# Substitutions in a minibinder against a HAD family phosphatase

The surface this binder covered was centred on a target helix, where small alanines lay between an acidic patch and a cluster of larger hydrophobic side chains, with neighbouring loops completing the site. The target was a HAD family phosphatase from Buchananella hordeovulneris, and the 66-residue minibinder met it mainly through its second and third helices. All structures and binding outcomes here were computed rather than measured.

Target sequence: MPTATLAKLTSFARSGGLLIDLDGTIINSEAGHQALYAEFFTAQGWQVSAELRRQFSGRRAADSFRLLPGPWQGQDPQELEAAAYAFMLPREPDPEPVPGARELVESFSTVCVVTSALRHWAERGVRAVGLEPTNLQFVTAETTTLGKPDPEPYRLGAAALNLPPARCLAVEDTPAGLHSARQAGCGFLIGLATSHAPQALQAAGADLVVPTPAELLPLG

Starting binder: MSLREALRRNEELRRFVEILFELNYRRRKAEYGRRGVDPRRIAEDTADKVLRIADKMVRKYRPELF

Folding the sequences together gives this model.
């Protein structure tokens, strides 16, 4: 990592804040969530391509049903979200840690998790990597009026830290999340290539793309 | 068994309804608050919608909660 980039990232860790995504960033959950959506769609009698299903990543369920074309067209997105949660909540897998995520979070004195997931899942996820939820701030599906890629989640995250977005480092694994953070005015965007191609993350506004949080550990 | 009776007996069902309310109220408050609709009316309408949805979805996917 270039010396100037490392110095900039160190400045965020010392005097700024961290806004960090959950699924695909702190925990390795994409495959599990994709499997649950696939099972839910099959239960509805729907054929949904893997490409369309992947577009649900990083978004709240109701937002996906509202915005994405599919066999659900014409149905109430809030009802579809309720159906998905009624199906998925009893089937949630154990969250699997992403290596280096705990250490990255611990490099910052003030951290907000910014996620499209429900609060209880976010709390389970941070516990799975050895973090205590009471030491963190959360923006979750319940917190937001508008979800990613709208800037609101990241603006709320910065507000929860009492920082301007420009003093916050954002860490994301999805194009929708990176677009949200860029539009919020976050000071530096890191894309994690855990589930999307580096080129897609760069196009969405990442200032730096790395394969895992472990690549950032010299930061502190 | 009615949804009201099930809600009195089942904490998991109460939590599910609460999640649905939280997800829907904030969106509806943003939409209807710009139009000057009373927040109490927004909350009541949201609760009514959520209870209808929960009744439908829980009977379909989680009937054991009744």
């Amino acid at each position: 990592m270039p010396t100037a980039t490392l110095a900039k990232l160190t400045s965020f860790a010392r005097s700024g804040g961290l806004l960090i995504d959950l699924d695909g960033t702190i925990i390795n959950s994409e495959a599990g969530h994709q499997a649950l959506y696939a099972e839910f769609f099959t239960a509805q009698g729907w054929q949904v391509s893997a490409e369309l299903r992947r577009q649900f990543s990083g978004r709240r369920a109701a937002d996906s049903f509202r915005l994405l074309p599919g066999p659900w067209q014409g149905q109430d997105p809030q009802e579809l979200e309720a159906a998905a949660y009624a199906f998925m909540l009893p089937r949630e897998p154990d969250p699997e840690p992403v290596p280096g995520a705990r250490e990255l979070v611990e490099s910052f004195s003030t951290v907000c998790v910014v996620t499209s997931a429900l609060r209880h899942w976010a709390e389970r996820g941070v516990r799975a990597v050895g973090l205590e939820p009471t030491n963190l701030q959360f923006v979750t599906a319940e917190t937001t009026t508008l979800g990613k890629p709208d800037p609101e989640p990241y603006r709320l995250g910065a507000a929860a830290l009492n920082l301007p977005p420009a003093r916050c480092l954002a860490v994301e694994d999805t194009p929708a999340g990176l677009h949200s953070a860029r539009q919020a005015g976050c000071g530096f965007l890191i894309g994690l290539a855990t589930s999307h191609a580096p080129q897609a993350l760069q196009a969405a506004g990442a200032d730096l793309v790395v394969p895992t949080p472990a690549e950032l550990l010299p930061l502190g | 068994m009615s949804l009201r009776e099930a809600l009195r007996r089942n904490e998991e069902l109460r939590r599910f309804v609460e999640i649905l309310f939280e997800l829907n109220y904030r969106r509806r408050k943003a939409e209807y608050g710009r139009r000057g609709v009373d927040p109490r009316r927004i909350a009541e309408d949201t609760a009514d919608k959520v209870l209808r949805i929960a009744d439908k979805m829980v009977r379909k996917y989680r009937p054991e909660l009744f």

Each variant was made from the best design so far and compared with it. Substitutions always refer to the binder.

## Asn24Tyr

Checked in silico, Asn24Tyr looked like a downgrade. Asn24, on binder helix 2, rested against target Gln78. Tyrosine kept that contact and hydrogen-bonded to the glutamine's backbone, while binder Lys49 gained a bond to the same residue. These additions did not explain the loss, and asparagine stayed.

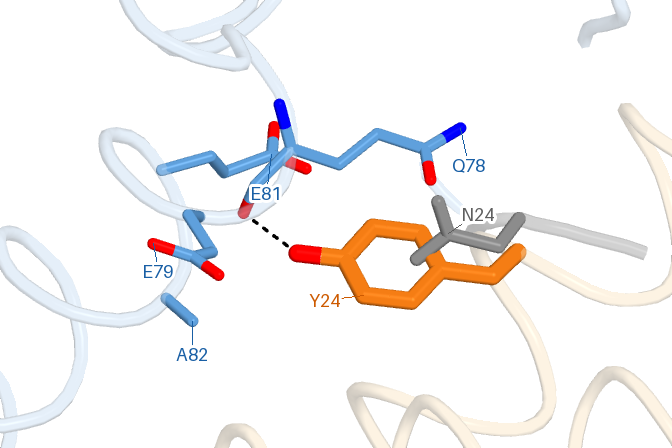
Asn24Tyr near target Gln78, Glu79, Glu81 and Ala82, with the old side chain gray, the new one orange and target residues blue. Dashes in these pictures mark polar contacts in a single prediction; the text counts only contacts that most of the models share.

## Leu23Met

The prediction for Leu23Met was that affinity should barely change. Leu23, on binder helix 2, nestled among target Tyr85, Leu118, Ala141 and Glu142. The more flexible methionine kept all but Leu118, and binder Arg62 picked up target Ala86. With no clear gain, leucine remained.

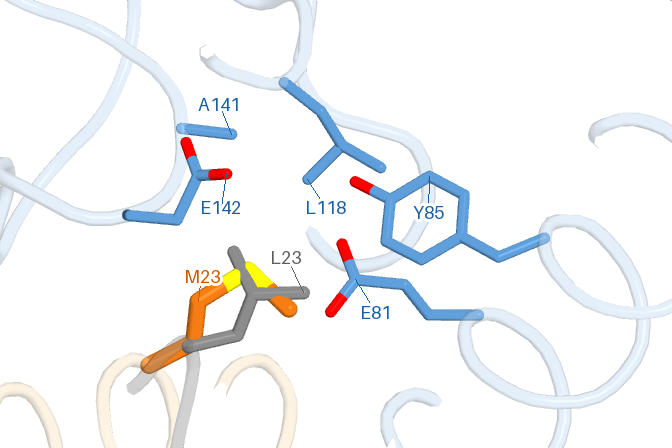
Leu23Met among target Glu81, Tyr85, Leu118, Ala141 and Glu142.

## Arg27Lys

Built into the best design so far, Arg27Lys preserved predicted binding. The helix 2 arginine sat close to target Arg60, whereas lysine sat close to target Arg66. The swap probably traded one unfavourable pairing of positive charges for another, and it was not kept.

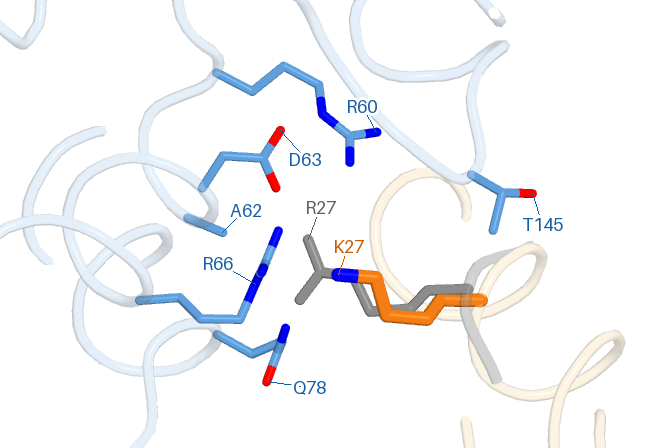
Arg27Lys with target Arg60, Asp63, Arg66 and Thr145.

## Arg26Pro

Predicted binding improved under Arg26Pro. The helix 2 arginine had hydrogen-bonded to the backbone of target Glu142, while proline only grazed target Glu142 and Thr145. The contacts did not account for the gain, particularly as proline usually strains a helix. This variant became the best design so far.

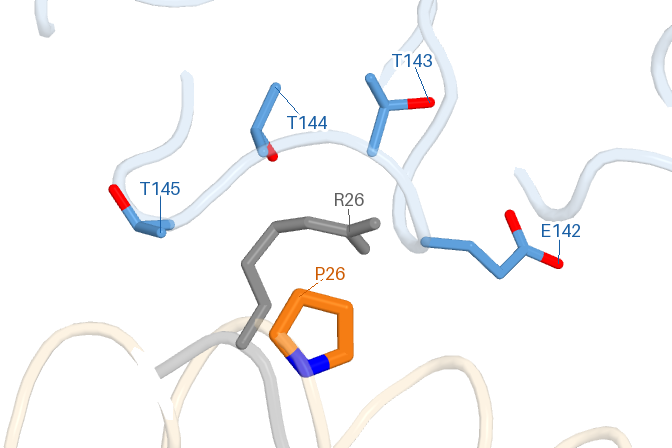
Arg26Pro beside target Glu142, Thr143, Thr144 and Thr145.

## Ile19Thr, Pro26Thr and Lys56Arg

Taken together, Ile19Thr, Pro26Thr and Lys56Arg moved computed binding in no clear direction. On binder helix 2, Thr19 kept isoleucine's contact with target Leu118 and added Glu142, while Thr26 restored the bond to the target Glu142 backbone and touched Thr144. On helix 3, Arg56 maintained lysine's salt bridge to target Glu79. The individual effects may have been small or may have cancelled, and none of these substitutions went forward.

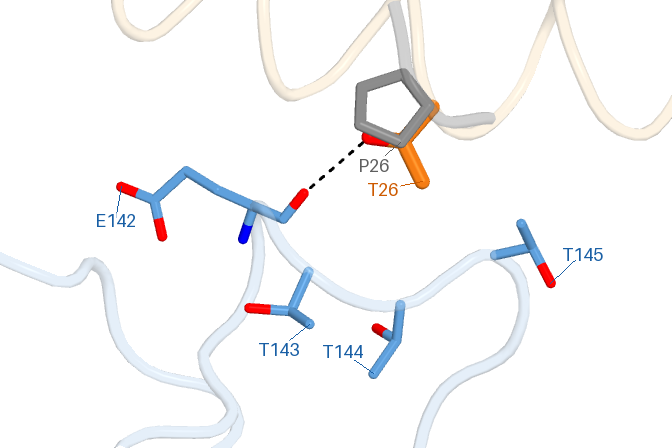
Pro26Thr beside target Glu142, Thr143, Thr144 and Thr145.

## Leu23Met alongside Pro26

With Pro26 now in the binder, Leu23Met was expected to decrease binding. Methionine retained leucine's contacts with target Tyr85, Leu118, Ala141 and Glu142 and also reached Glu81, so no lost contact explained the result. Leucine stayed. The same substitution had been neutral earlier, a reminder that an outcome may not transfer between backgrounds.

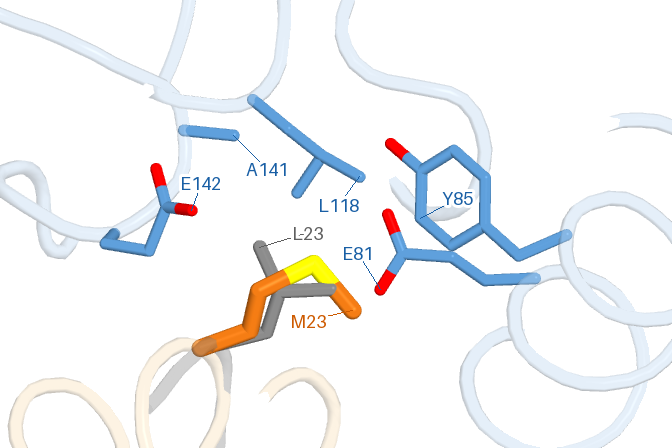
Leu23Met with target Glu81, Tyr85, Leu118, Ala141 and Glu142.

## Glu22Asp

In silico, Glu22Asp looked like a wash. Glu22, on binder helix 2, leaned on target Glu142, bringing negative charges together. The shorter aspartate kept the contact without the close approach of charges. That repulsion apparently cost little, and glutamate was retained.

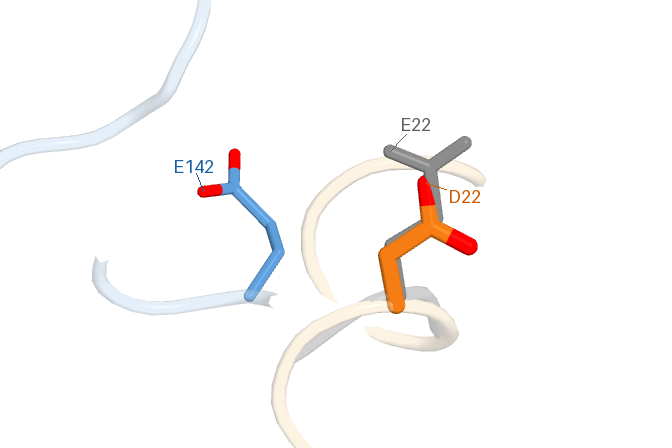
Glu22Asp next to target Glu142.

## Ile19Phe

Ile19Phe was predicted to lower affinity sharply. The helix 2 isoleucine lay against target Leu118, and phenylalanine extended to target Tyr85 and Leu89 as well. Meanwhile, binder Glu22 lost touch with target Glu142. The ring may have been too bulky, shifting the helix away from the target loop, so isoleucine stayed.

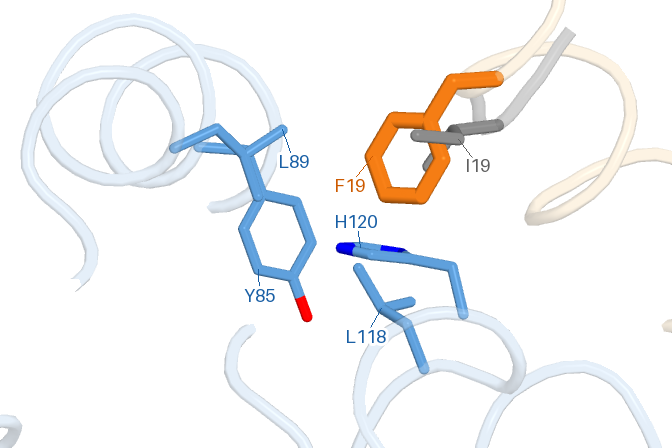
Ile19Phe among target Tyr85, Leu89, Leu118 and His120.

## Lys49Glu

Introduced into the best design so far, Lys49Glu left modelled binding about the same. On binder helix 3, it replaced a salt bridge to target Asp76 with neighbouring negative charges. Tolerance of a full charge reversal suggested that this bridge contributed little, as is common when water screens charges. Lysine was kept.

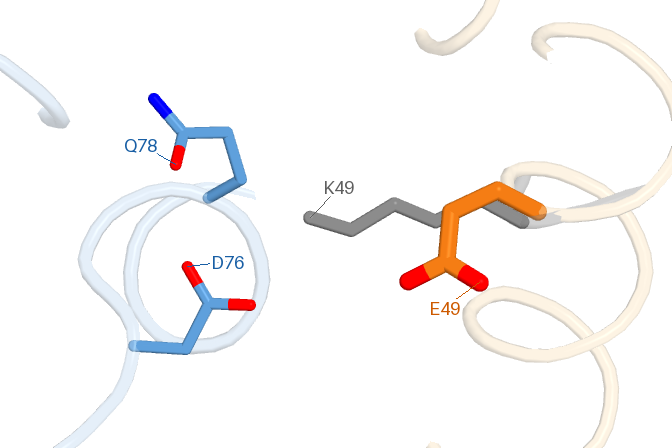
Lys49Glu near target Asp76 and Gln78.

## Arg27Val, Lys56Leu and Lys60Thr

Predicted binding was severely impaired under Arg27Val, Lys56Leu and Lys60Thr. Beforehand, Arg27 on binder helix 2 had brushed target Thr145. On helix 3, Lys56 had paired with target Glu79 and Lys60 had skimmed target Gln44. The variant could not be placed reliably, so its contacts were unknown, and it was dropped. Removing so much positive charge near an acidic surface may have hurt, but no single substitution could be blamed.

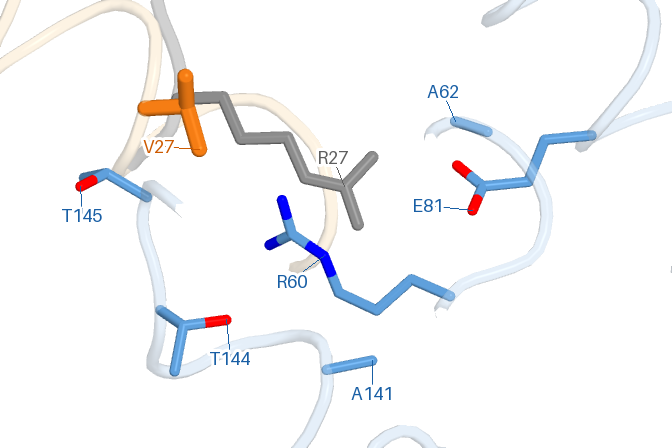
Arg27Val, with the variant laid onto the earlier design's pose, near target Arg60, Glu81 and Thr145.

## Leu20Trp, Arg27Asp and Arg62Phe

For Leu20Trp, Arg27Asp and Arg62Phe, the direction of computed binding was steeply downward. On binder helix 2, Leu20 had covered target Ala82 and Arg27 had just reached target Thr145, while the binder's loop residue Arg62 lay on target Pro90. No trustworthy arrangement of the new complex emerged. Crowding by tryptophan was one possible cause and the charge reversal another. The whole set was discarded.

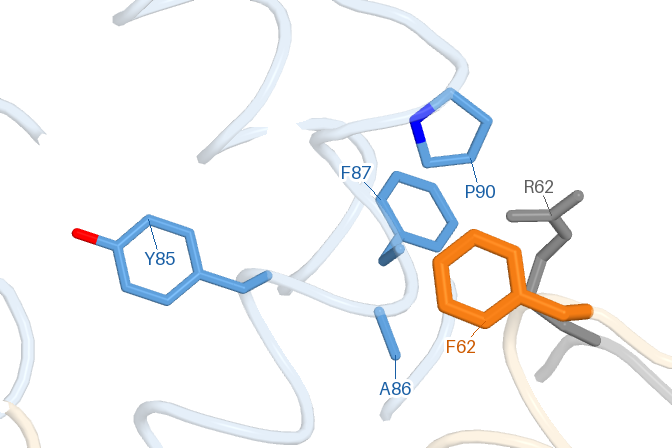
Arg62Phe, with the variant overlaid on the earlier design's pose, near target Tyr85, Ala86, Phe87 and Pro90.

## Phe16Tyr

With Phe16Tyr, binding was expected to increase over the best design so far. The helix 2 phenylalanine had contacted target Ala82, Tyr85, Ala86 and Leu89. Tyrosine stayed against Tyr85 and Ala86 and hydrogen-bonded to the Ala82 backbone. Its hydroxyl plausibly anchored the ring where small alanines left the target's main chain accessible. Tyr16 was carried forward with Pro26.

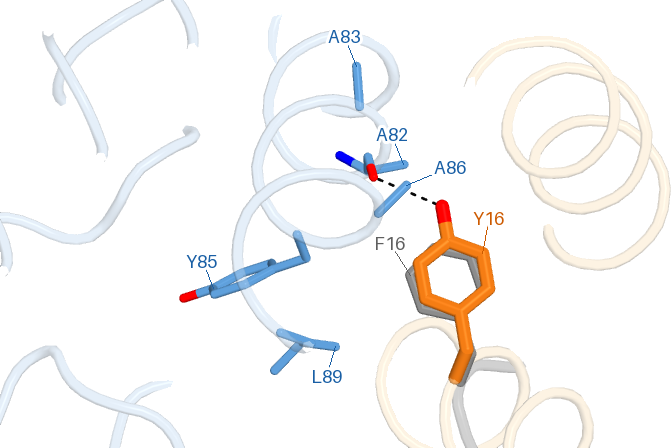
Phe16Tyr against target Ala82, Tyr85, Ala86 and Leu89.

## Leu23Asp, Tyr61Leu and Arg62Leu

Checked computationally, Leu23Asp, Tyr61Leu and Arg62Leu looked like a major downgrade. Binder Leu23 had sat among target Glu81, Tyr85, Leu118, Ala141 and Glu142. Tyr61, on binder helix 3, had bonded to target Gln44 and covered Ala83 and Ala86, and binder Arg62 had touched target Pro90.

The variant's position on the target was too uncertain to read, and it was set aside. Aspartate probably suited the partly greasy, partly acidic pocket poorly, and leucine could not supply tyrosine's hydrogen bond, but these effects were not separated.

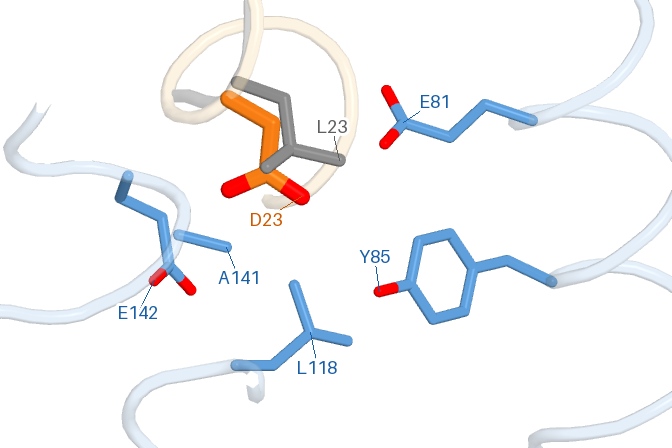
Leu23Asp, with the variant superimposed on the earlier design's pose, among target Glu81, Tyr85, Leu118 and Glu142.

## Leu23Ile, Met57Ala and Lys60Arg

In silico, Leu23Ile, Met57Ala and Lys60Arg together raised affinity. Binder Ile23 kept leucine's partners except target Leu118. On helix 3, Ala57 still met target Ala82 and Ala83 but gave up methionine's contact with Glu79. Binder Arg60 hydrogen-bonded to the backbone of target Ala43, where lysine had only grazed Gln44.

Elsewhere, binder Asn24 gained a hydrogen bond to target Gln78, and binder Arg27 settled against target Arg60 and Thr145. A smaller residue at position 57 may have let the helices seat more closely, although the credit belonged to the set. All three were carried forward.

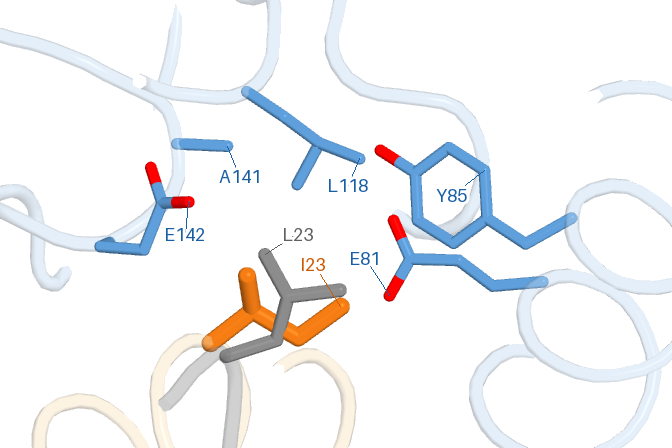
Leu23Ile among target Glu81, Tyr85, Leu118, Ala141 and Glu142.

## Leu20Val, Glu22Arg and Ile53Lys

Engineered into the best design so far, Leu20Val, Glu22Arg and Ile53Lys loosened predicted binding. Binder Val20 still touched target Ala82, and binder Arg22 met target Glu142 without the former charge conflict. On helix 3, Lys53 kept isoleucine's contacts with target Gln78 and Glu79, lost Ala82 and formed a salt bridge with Asp76.

The binder also lost the Lys49 bridge to target Asp76, the Asn24 bond to target Gln78 and the Arg27 packing against target Arg60. Better charge pairing seemingly could not offset a poorer fit, and the set was not kept.

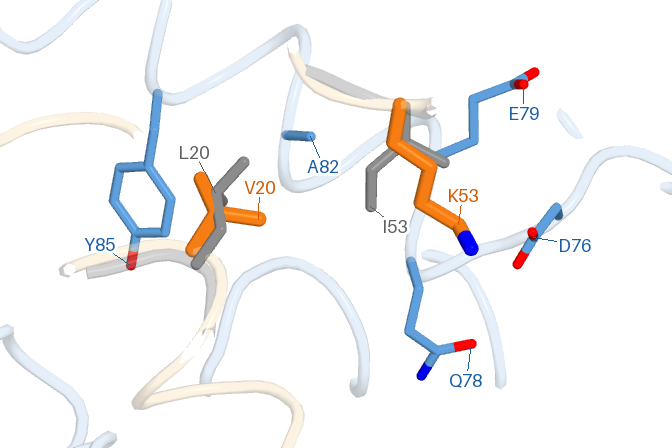
Ile53Lys and Leu20Val with target Asp76, Gln78, Glu79, Ala82 and Tyr85.

## Arg62Phe

Modelled binding was impaired under Arg62Phe alone. In the binder's loop, phenylalanine kept arginine's contact with target Pro90 and added Ala86, but binder Asn24 no longer packed against target Gln78. Accommodating the ring may have disturbed the fit farther along the interface. Arginine stayed.

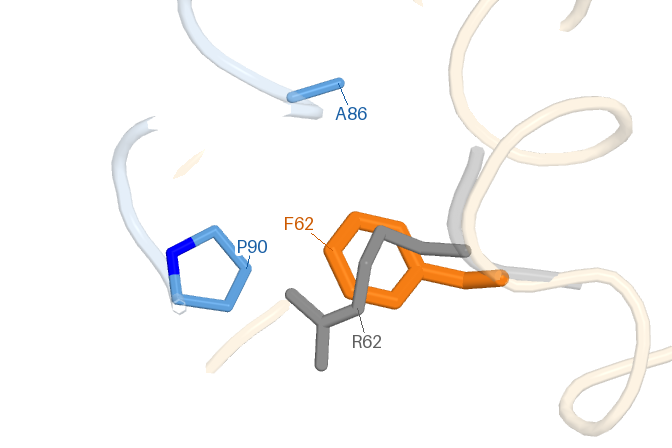
Arg62Phe beside target Ala86 and Pro90.

## Tyr61Arg

Tyr61Arg sent predicted binding sharply downward. The helix 3 tyrosine had lain against target Phe40, Ala83, Ala86 and Phe87 while hydrogen-bonding to Gln44, and arginine retained only Ala83. Binder Tyr16 also lost its bond to target Ala82 and its contact with Tyr85, and binder Asn24 lost its bond to target Gln78. The ring appeared to seat the whole binder in a way that a flexible, charged chain could not, so tyrosine was retained.

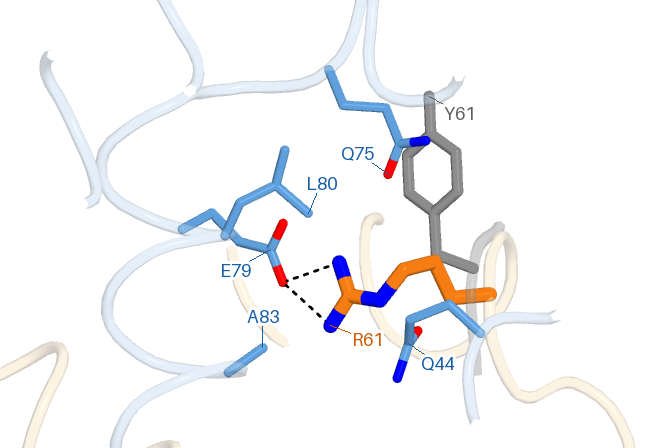
Tyr61Arg, with the old binder laid onto the new pose, near target Gln44, Glu79, Leu80 and Ala83.

## Ala57Glu

With Ala57Glu, binding was expected to fall far below that of the best design so far. The helix 3 alanine fitted against target Ala82 and Ala83, whereas glutamate touched only Ala83. Binder Asn24 and Lys49 both lost packing against target Gln78, and Asn24 lost its hydrogen bond there too. Since the long methionine had been accommodated earlier, charge against a nonpolar patch was a likelier problem than size alone. Alanine stayed.

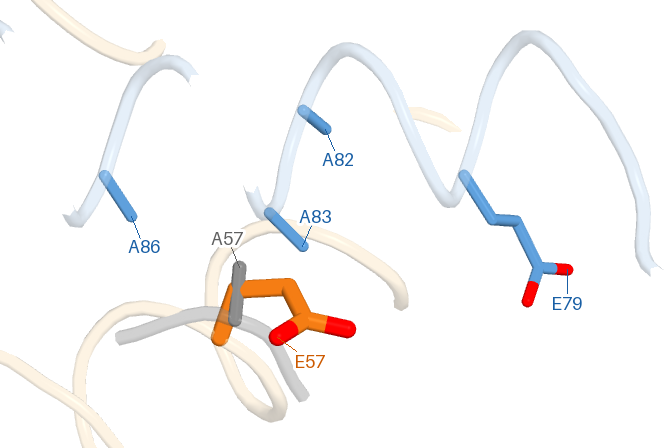
Ala57Glu facing target Glu79, Ala82, Ala83 and Ala86.

## What this target wants from a binder

The best design overall carried Phe16Tyr, Leu23Ile, Arg26Pro, Met57Ala and Lys60Arg. It was predicted to bind far better than the starting design, with a confidently modelled interface.

Final binder: MSLREALRRNEELRRYVEILFEINYPRRKAEYGRRGVDPRRIAEDTADKVLRIADKAVRRYRPELF

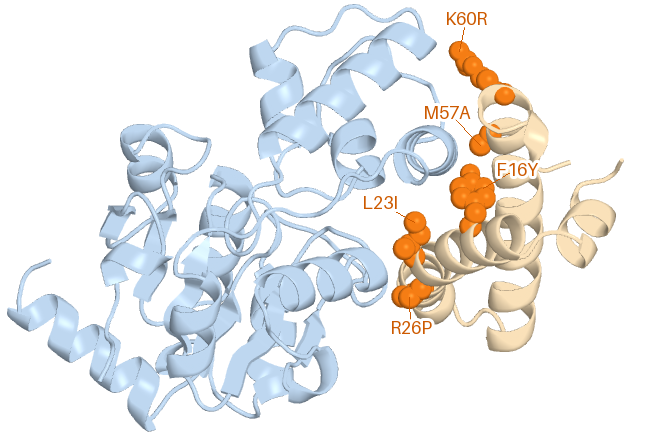
The whole final complex, with the target pale blue, the binder pale orange and side chains that differ from the start as orange spheres.

The predictions favoured tyrosines at binder positions 16 and 61, each combining ring packing on the target's alanine-rich helix with a hydrogen bond. Around them, the best design used medium aliphatic side chains at 19, 20, 23 and 53, and asparagine at 24 facing target Gln78. Isoleucine at 23, alanine at 57 and arginine at 60 were favoured as a group, and proline beat arginine at 26 for reasons that remained unclear.

Single changes to charged binder residues 22, 27 and 49 mattered little, although the variant that removed several positive charges at once fared badly. The predictions argued against aromatic rings at 19, 24 and 62, glutamate at 57 and arginine at 61, and less directly against charge at 23 or 53. Overall, they favoured a close nonpolar fit secured by well-placed hydrogen bonds over extra bulk or additional salt bridges.